# Editing an antibody Fv against a ParB/sulfiredoxin domain

The surface covered by this antibody Fv, on a ParB/sulfiredoxin domain-containing protein from Alphaproteobacteria, combined a largely hydrophobic patch of strands with charged loops and the edge of a helix. All structures and binding changes described here were predicted by computation, and none was measured.

Target sequence: MQTLKIKRYRVPVIGLQKHVDPLKGRLWGCDAITEAEIRTAVAARQFETEAWDSASANLQGPSGRDFHIRRVAHFVESGLPNDKHSIQLDLQRQPDGSEIGVMNGNHRIAAAIVRGDAHVEALLYVWDRVDISRLLPGAVET

Starting Fv: VH: EVQLQQSGAELVKPGASVKLSCTASGFTLTDEYIHWVKQRPEQGLEWIGRIDPSYGSTKYDPKFQGKATITADTSSNSAYLQLSSLTSEDTAVYYCSREDTPPGLAYWGQGTLVTVSA VL: DIQMTQSPSSLSASLGGKVTITCKASQDIKHFVAWYQHKPGKGPRLLIHYVLLLAPGIPSRFSGSGSGRDYSFSISNLEPEDIATYYCLQYYSGTTFGGGTKLEIK

Modelled complex:
């Protein structure tokens, strides 16, 4: 019988980035997004406050790239919410071979990378036999 | 204790508009998304839309675009659903719900019956 | 937009028995499925989210499984309180309920 538990952790961004880097664009089907592009959007106040909605065909692939820039810029400017819209990580092997899936929070993870944050708060979906300290060294249960 | 208290039943005429309220207690409205759901006896549950009260941003199911308007008033800790150009198809119970993290509509109001009758 | 096709629309079962309800999504929804119980005069009750995670206070006789487009929900050891309508919900892109399944216990 497979079991799953949800645990709240403070996760080092450097360690998380080894598994997940949304700025590379592959997840969104677009060219890599640079820190400079995000900072330019922040300076121009080009923010997207609406959550990602994959129902719009223009939000996946090259045509969605500008939306992702504005969405990341929003979180860079406003900060990452701690009690609302939690980052959620699925600690199991993904089809592409990565060991962590992002259930929610790709734009916030990207924003944390751009901001240079040391940690993010996340809910970890922890399956049987998962060794958290191996996958995410320095992560601390909170 | 987390509660969502909805306004009372409405009896309205076709063509009119109605505004339903959903008042939060035990939490601050801006903490979470607020969703609205329609329930007709023969049609089941239908998601109408949601609001992020922090920013006032909304999303709607396409079939409710132009029919429904969701708003929030942080000073009264309340969310609202306005339904316009009422027809008999709008006769239903309307629920508000708080989206919890992890994701899920875990807290629900008691529902508001809207009856559209000539 | 994502469609959720729930079946059956109604079913009848004996106390202590087991029932299974299915939902098929129009596209891969990546485990973003929840199951709700709805009784007249009350708001819906969250039973299961993320395919298999029980909501707080929900007994383990409720279970879920599935992947891709195909998801299942089961109730074992049926009790009289389980008389209700059950809904799947996808939350991968937008939010869509299935058509519902009315459960009767004979």
């Amino acid at each position: 019988m497979q079991t799953l538990k949800i645990k709240r952790y403070r996760v080092p961004v450097i360690g998380l980035q080894k598994h997940v880097d949304p700025l590379k664009g592959r997840l969104w089907g677009c060219d890599a997004i640079t820190e400079a592009e995000i900072r330019t959007a922040v300076a121009a106040r080009q923010f997207e406050t609406e959550a990602w909605d994959s129902a719009s065909a223009n939000l996946q692939g090259p045509s969605g790239r500008d939306f992702h820039i504005r969405r990341v810029a929003h979180f860079v400017e406003s900060g990452l919410p701690n009690d609302k819209h939690s980052i959620q990580l699925d600690l199991q092997r993904q089809p592409d071979g990565s060991e962590i899936g992002v259930m929610n929070g790709n734009h916030r993870i990207a924003a944390a990378i751009v901001r240079g944050d040391a940690h993010v708060e996340a809910l970890l979906y922890v399956w049987d036999r998962v060794d958290i300290s191996r996958l995410l060294p320095g992560a601390v249960e909170t | 204790e987390v509660q969502l208290q909805q306004s009372g039943a409405e009896l309205v005429k076709p063509g009119a508009s109605v505004k339903l309220s959903c008042t939060a207690s035990g939490f601050t409205l801006t903490d979470e998304y607020i969703h609205w759901v329609k329930q007709r006896p023969e049609q089941g549950l239908e998601w109408i839309g949601r609001i992020d009260p922090s920013y006032g941003s909304t999303k709607y199911d396409p079939k409710f675009q132009g029919k429904a308007t969701i708003t929030a008033d942080t000073s009264s800790n309340s969310a609202y659903l306005q339904l316009s150009s009422l027809t008999s198809e709008d006769t239903a119970v309307y629920y508000c719900s708080r989206e919890d993290t992890p994701p899920g509509l875990a807290y629900w109001g008691q529902g508001t019956l809207v009856t559209v009758s000539a | 937009d994502i469609q959720m096709t729930q079946s059956p629309s109604s079913l009848s079962a004996s106390l202590g028995g087991k029932v299974t309800i299915t939902c098929k999504a129009s596209q891969d929804i990546k485990h973003f499925v929840a199951w709700y119980q709805h009784k007249p005069g009350k708001g819906p009750r969250l039973l299961i989210h993320y395919v298999l995670l029980l909501a707080p206070g929900i007994p383990s006789r409720f279970s879920g499984s599935g992947s891709g487009r195909d998801y299942s929900f089961s109730i074992s050891n049926l009790e009289p309180e389980d008389i209700a309508t059950y809904y799947c919900l996808q939350y991968y892109s937008g939010t869509t309920f299935g058509g519902g399944t009315k459960l009767e216990i004979k």

Numbering runs sequentially along each chain rather than by an antibody scheme. Initially, light F32, Y50 and L53 covered the strand patch of target L4, I6, M103 and Y125, while CDR-H1 and CDR-H2 gathered around target K84 and H85. Each candidate was made from the best design so far, called the reference, and compared with it.

## Heavy Y55->H + light F32->R

Heavy Y55->H + light F32->R was predicted to be very harmful. In CDR-H2, the tyrosine had rested against target T49 and H74, and in CDR-L1 the phenylalanine had covered target M103. The candidate could not be placed reliably. A smaller ring and a charged side chain may both have packed poorly, but their effects were not separated.

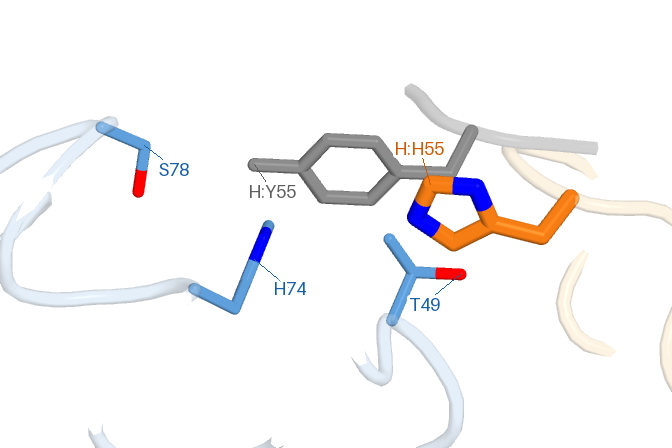
Heavy Y55->H is shown near target T49, H74 and S78, with the old side chain gray, the new one orange and target residues blue. In every panel, a dashed line is a polar contact in that particular model; the text goes by what most predictions agree on, which may be fewer bonds.

## Heavy D31->N + E32->N + Y33->K

Predicted binding was much weaker with heavy D31->N + E32->N + Y33->K. These CDR-H1 acids had only grazed target K84, while the tyrosine lay against target H85. No dependable pose emerged. Removing negative charge and adding a lysine plausibly made the loop less welcoming to the target's own lysine.

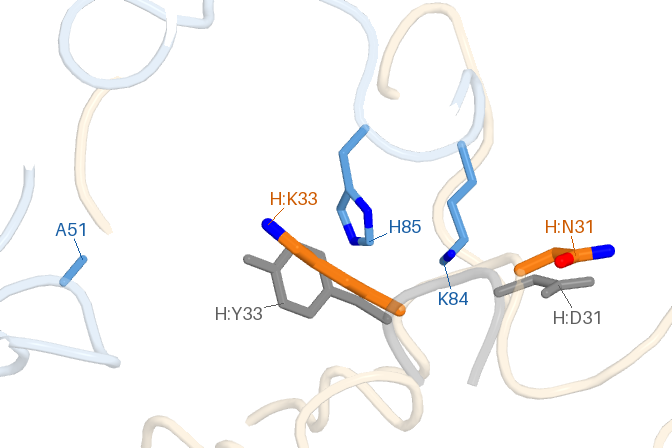
Heavy Y33->K + D31->N is shown with target A51, K84 and H85.

## Heavy P53->G + light Y50->W + light G94->S

The candidate carrying heavy P53->G + light Y50->W + light G94->S scored far below the reference. Light Y50, in CDR-L2, had nestled among target L4, M103 and Y125 and hydrogen-bonded to target D90. The proline and glycine had merely brushed target K84 and D53, respectively. Tryptophan may have been too bulky, or the new glycine may have loosened CDR-H2, but the pose was too uncertain to tell.

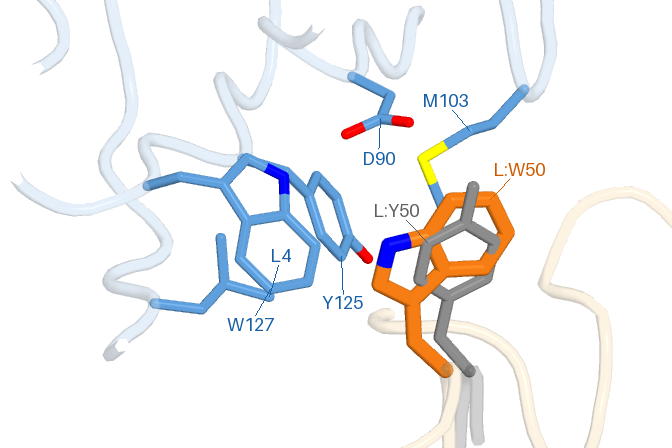
Light Y50->W appears among target L4, D90, M103, Y125 and W127.

## Heavy D52->N

On its own, heavy D52->N was expected to hurt badly. This CDR-H2 aspartate had formed a salt bridge with target K84, and the edited Fv found no convincing placement. Asparagine is nearly the same size but neutral, which suggested that the charge mattered.

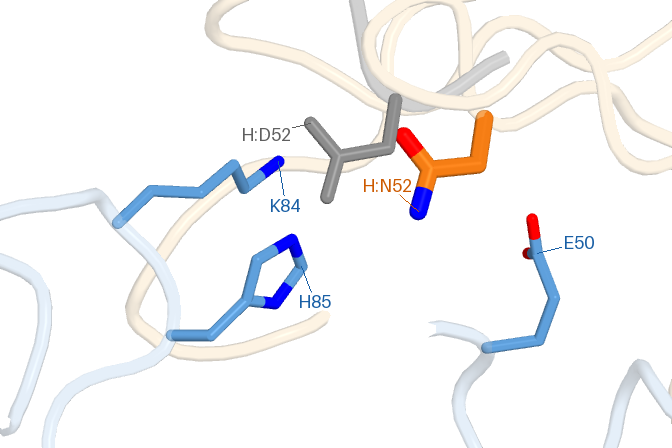
Heavy D52->N is drawn with target E50, K84 and H85.

## Heavy E32->Y + light H31->R

The modelled interface improved with heavy E32->Y + light H31->R, and this candidate became the reference. The tyrosine only grazed target K84, as the glutamate had. In CDR-L1, arginine just reached target D90 and Q92, where histidine had made no lasting contact. Light S93 also settled against target A55. Attraction between the arginine and target D90 may have contributed, though neither edit could be credited alone.

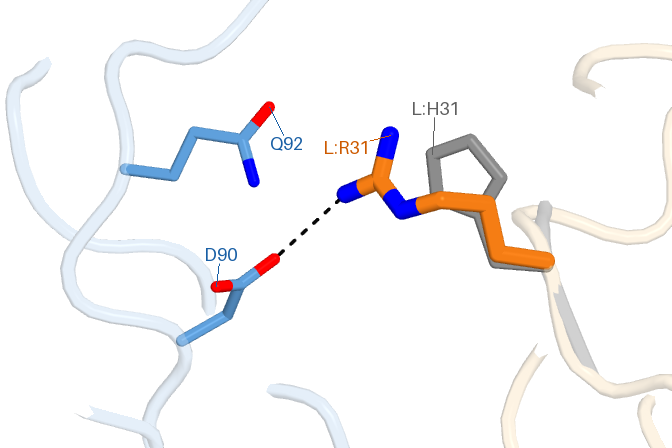
Light H31->R is shown beside target D90 and Q92.

## Light T95->Y

Light T95->Y was predicted to be harmless but no real help, and was not kept. Neither side chain engaged the target steadily from this CDR-L3 position, which probably explained the tolerance for a large ring.

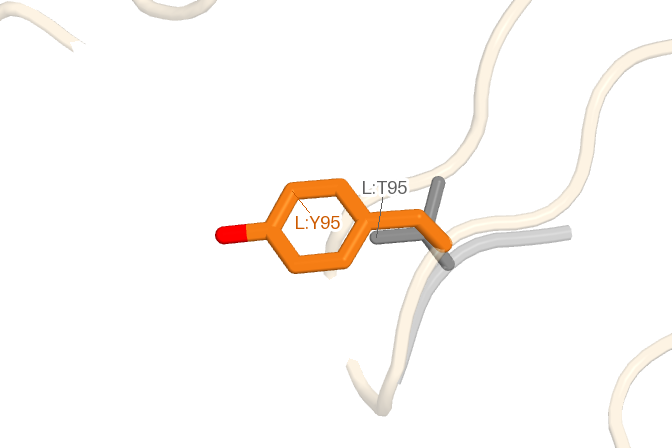
Light T95->Y is shown with no target residue close enough to draw.

## Heavy T30->K

Heavy T30->K scored about level with the reference, which stayed in place. This CDR-H1 residue hydrogen-bonded to target K84 through its backbone, so lysine could preserve the bond despite its different side chain.

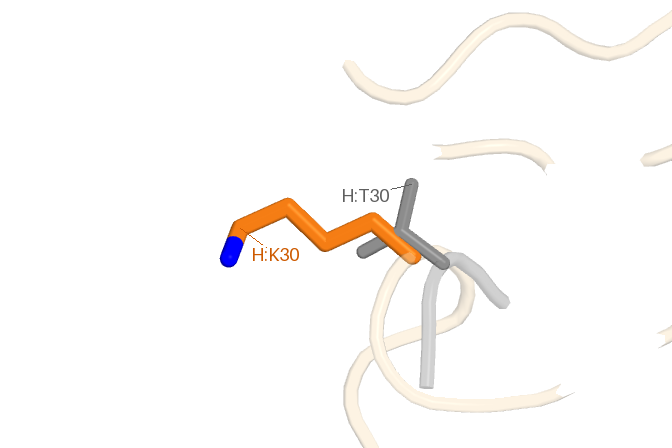
Heavy T30->K appears without any target residue in drawing range.

## Heavy D52->S + light L52->W

With heavy D52->S + light L52->W, the modelled interface deteriorated severely. Serine removed the charge that had paired with target K84, while tryptophan enlarged a CDR-L2 side chain already lying against target L4 and W127. No reliable pose remained. Given the earlier asparagine result, losing the acid may have been enough, leaving the tryptophan's effect unknown.

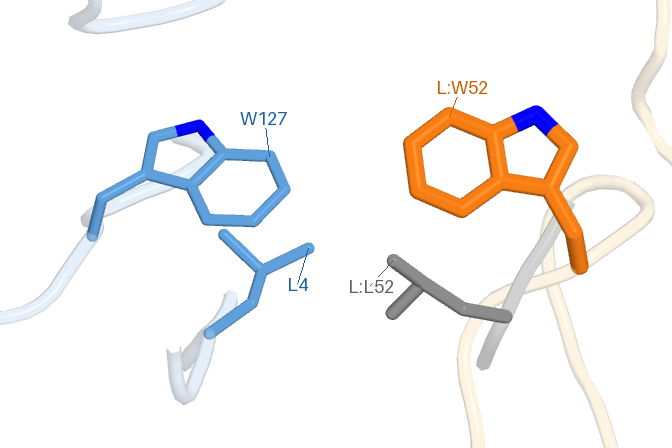
Light L52->W is drawn beside target L4 and W127.

## Light Y50->V

Light Y50->V made predicted binding far weaker. Valine still met target L4 and Y125, but lost the contact with target M103 and the hydrogen bond to target D90. Farther away, light L52 parted from target W127, and target D53 exchanged its bonds to heavy K59 and light S93 for a salt bridge with heavy R50. A short hydrophobic side chain apparently could not span the patch as tyrosine had.

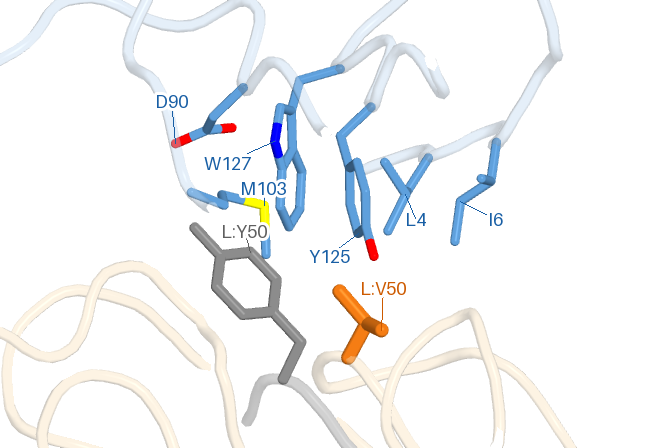
Light Y50->V is shown among target L4, I6, D90, M103, Y125 and W127.

## Light S93->W

Light S93->W was expected to make little difference and was left behind. In CDR-L3, serine had hydrogen-bonded to target D53 and the backbone of target A55, whereas tryptophan only skimmed that alanine. Those bonds seemed dispensable, perhaps because water could replace them.

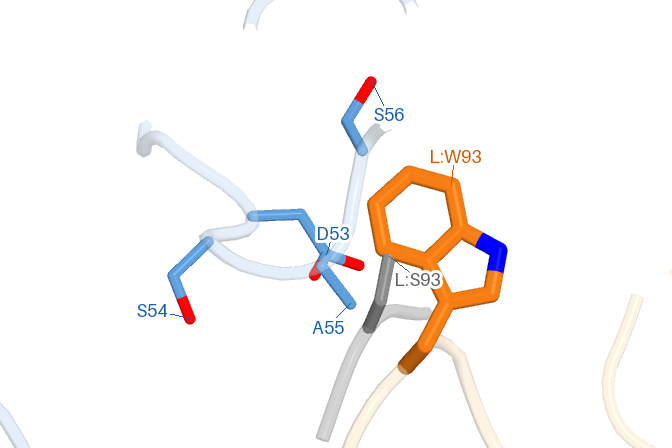
Light S93->W appears alongside target D53, S54, A55 and S56.

## Heavy D31->Q + light Y50->R

Together, heavy D31->Q + light Y50->R were predicted to be highly harmful. The aspartate had made only glancing contact with target K84, while the tyrosine had covered target L4, M103 and Y125. Arginine might have suited nearby target D90, but was probably a poor match for that hydrophobic patch. Without a trustworthy pose, the blame remained uncertain.

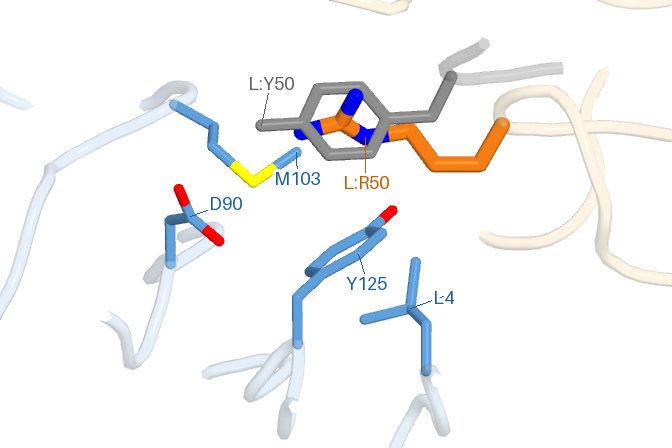
Light Y50->R is drawn with target L4, D90, M103 and Y125.

## Heavy Y32->S

Heavy Y32->S scored far below the reference. Both side chains only brushed target K84, so the local contacts did not explain the drop. Across the interface, light Y50 lost its hydrogen bond to target D90. The heavy-chain ring may have supported CDR-H1 or the seating of the whole Fv.

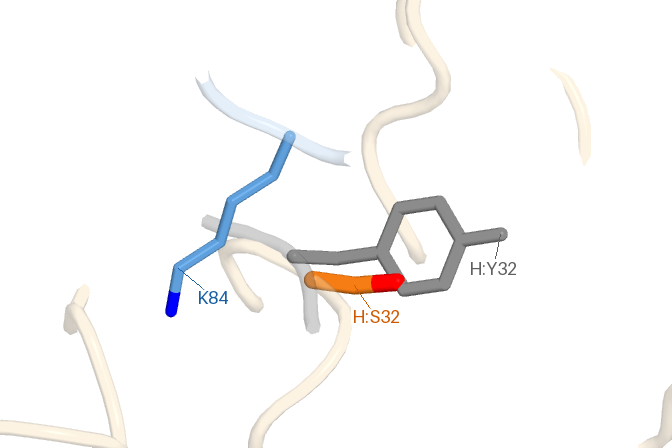
Heavy Y32->S is shown near target K84.

## Light V51->S

Predicted binding was stronger with light V51->S, which was carried into the new reference. Neither residue held a steady target contact, and light S93 stopped resting against target A55, so the contacts offered no explanation. An effect on the conformation of CDR-L2, next to light Y50, was one possibility.

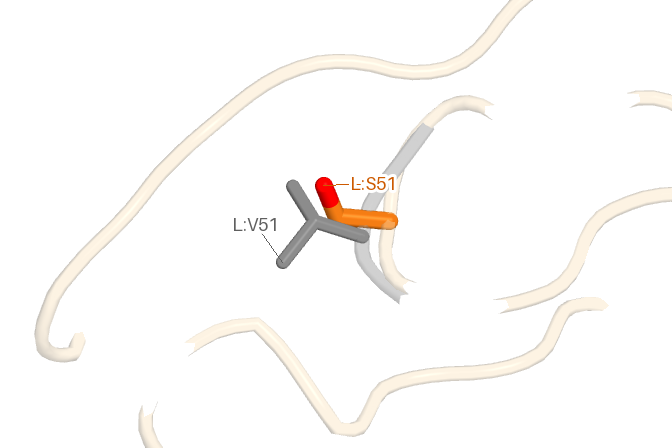
Light V51->S is shown with no target residue near enough to include.

## Heavy Y32->Q + heavy Y33->G + light Y50->F

Heavy Y32->Q + heavy Y33->G + light Y50->F was expected to hurt greatly. Heavy Y33 had by then been leaning on target K84, with heavy Y32 at its fringe, and both rings were removed. Phenylalanine kept the light-chain ring but lacked the hydroxyl for bonding to target D90. The complex could not be modelled with confidence, and the CDR-H1 losses prevented any separate verdict on that hydroxyl.

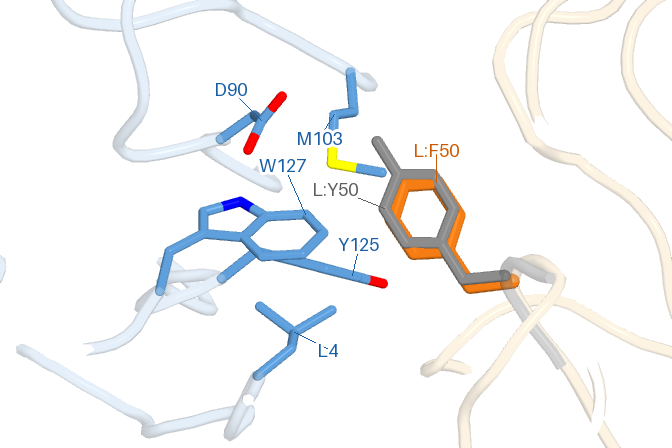
Light Y50->F appears with target L4, D90, M103, Y125 and W127.

## Heavy S54->E + heavy P103->L + light Y91->R

Heavy S54->E + heavy P103->L + light Y91->R was predicted to be helpful, and all three edits were kept. In CDR-H2, glutamate replaced serine's hydrogen bond to target K84 with a salt bridge. The edited CDR-H3 and CDR-L3 positions had no persistent target contact in either this candidate or the reference. Heavy T101 gained contact with target S86 and Q88, while light S93 lost its hydrogen bond to target D53. Extra negative charge by the lysine was an appealing explanation, but loop rearrangement could also have contributed.

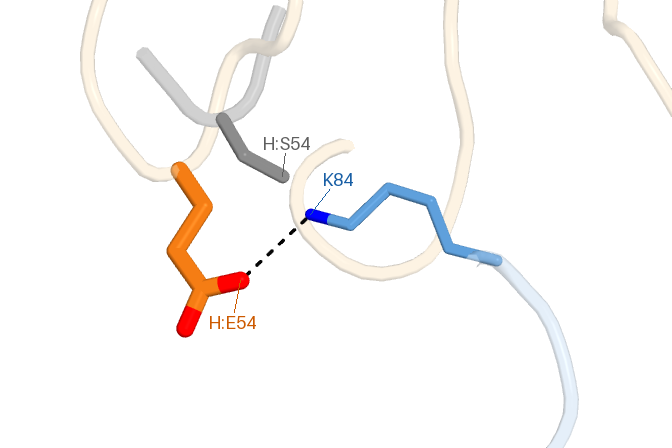
Heavy S54->E is drawn beside target K84.

## The resulting Fv

The best design carried heavy E32->Y + S54->E + P103->L and light H31->R + V51->S + Y91->R. It scored far above the starting Fv, with a confidently predicted interface.

Final Fv: VH: EVQLQQSGAELVKPGASVKLSCTASGFTLTDYYIHWVKQRPEQGLEWIGRIDPEYGSTKYDPKFQGKATITADTSSNSAYLQLSSLTSEDTAVYYCSREDTPLGLAYWGQGTLVTVSA VL: DIQMTQSPSSLSASLGGKVTITCKASQDIKRFVAWYQHKPGKGPRLLIHYSLLLAPGIPSRFSGSGSGRDYSFSISNLEPEDIATYYCLQRYSGTTFGGGTKLEIK

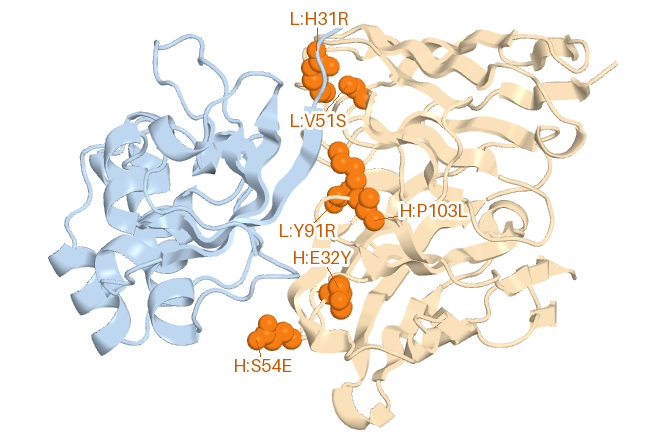
The whole final complex is shown with the target pale blue, the Fv pale orange and side chains that differ from the start as orange spheres.

## What this target wants from a binder

The predictions favored an acidic, aromatic surround for target K84. Heavy D52 and E54 supplied salt bridges, heavy Y33 lay against the lysine, and heavy T30 offered its backbone. Heavy Y32 ended up against neighboring target D83. Neutralizing heavy D52 or shrinking heavy Y32 to serine were changes to avoid.

On the strands, the predictions favored tyrosine at light 50, spanning target L4, M103 and Y125. Every candidate replacing it fared much worse, although only valine was tried alone. Its hydrogen bond to target D90 was absent from the final model, so its reach across the patch may have mattered more. Light F32, light L53 and heavy P102 completed the hydrophobic cover, and heavy Y55 lay against target T49 and H74, though none was tested individually.

Heavy 30, light 93 and light 95 accepted larger side chains without predicted gain. Light 51 favored serine over valine despite making no steady target contact, so the neighbors of the main contact residues also deserved attention.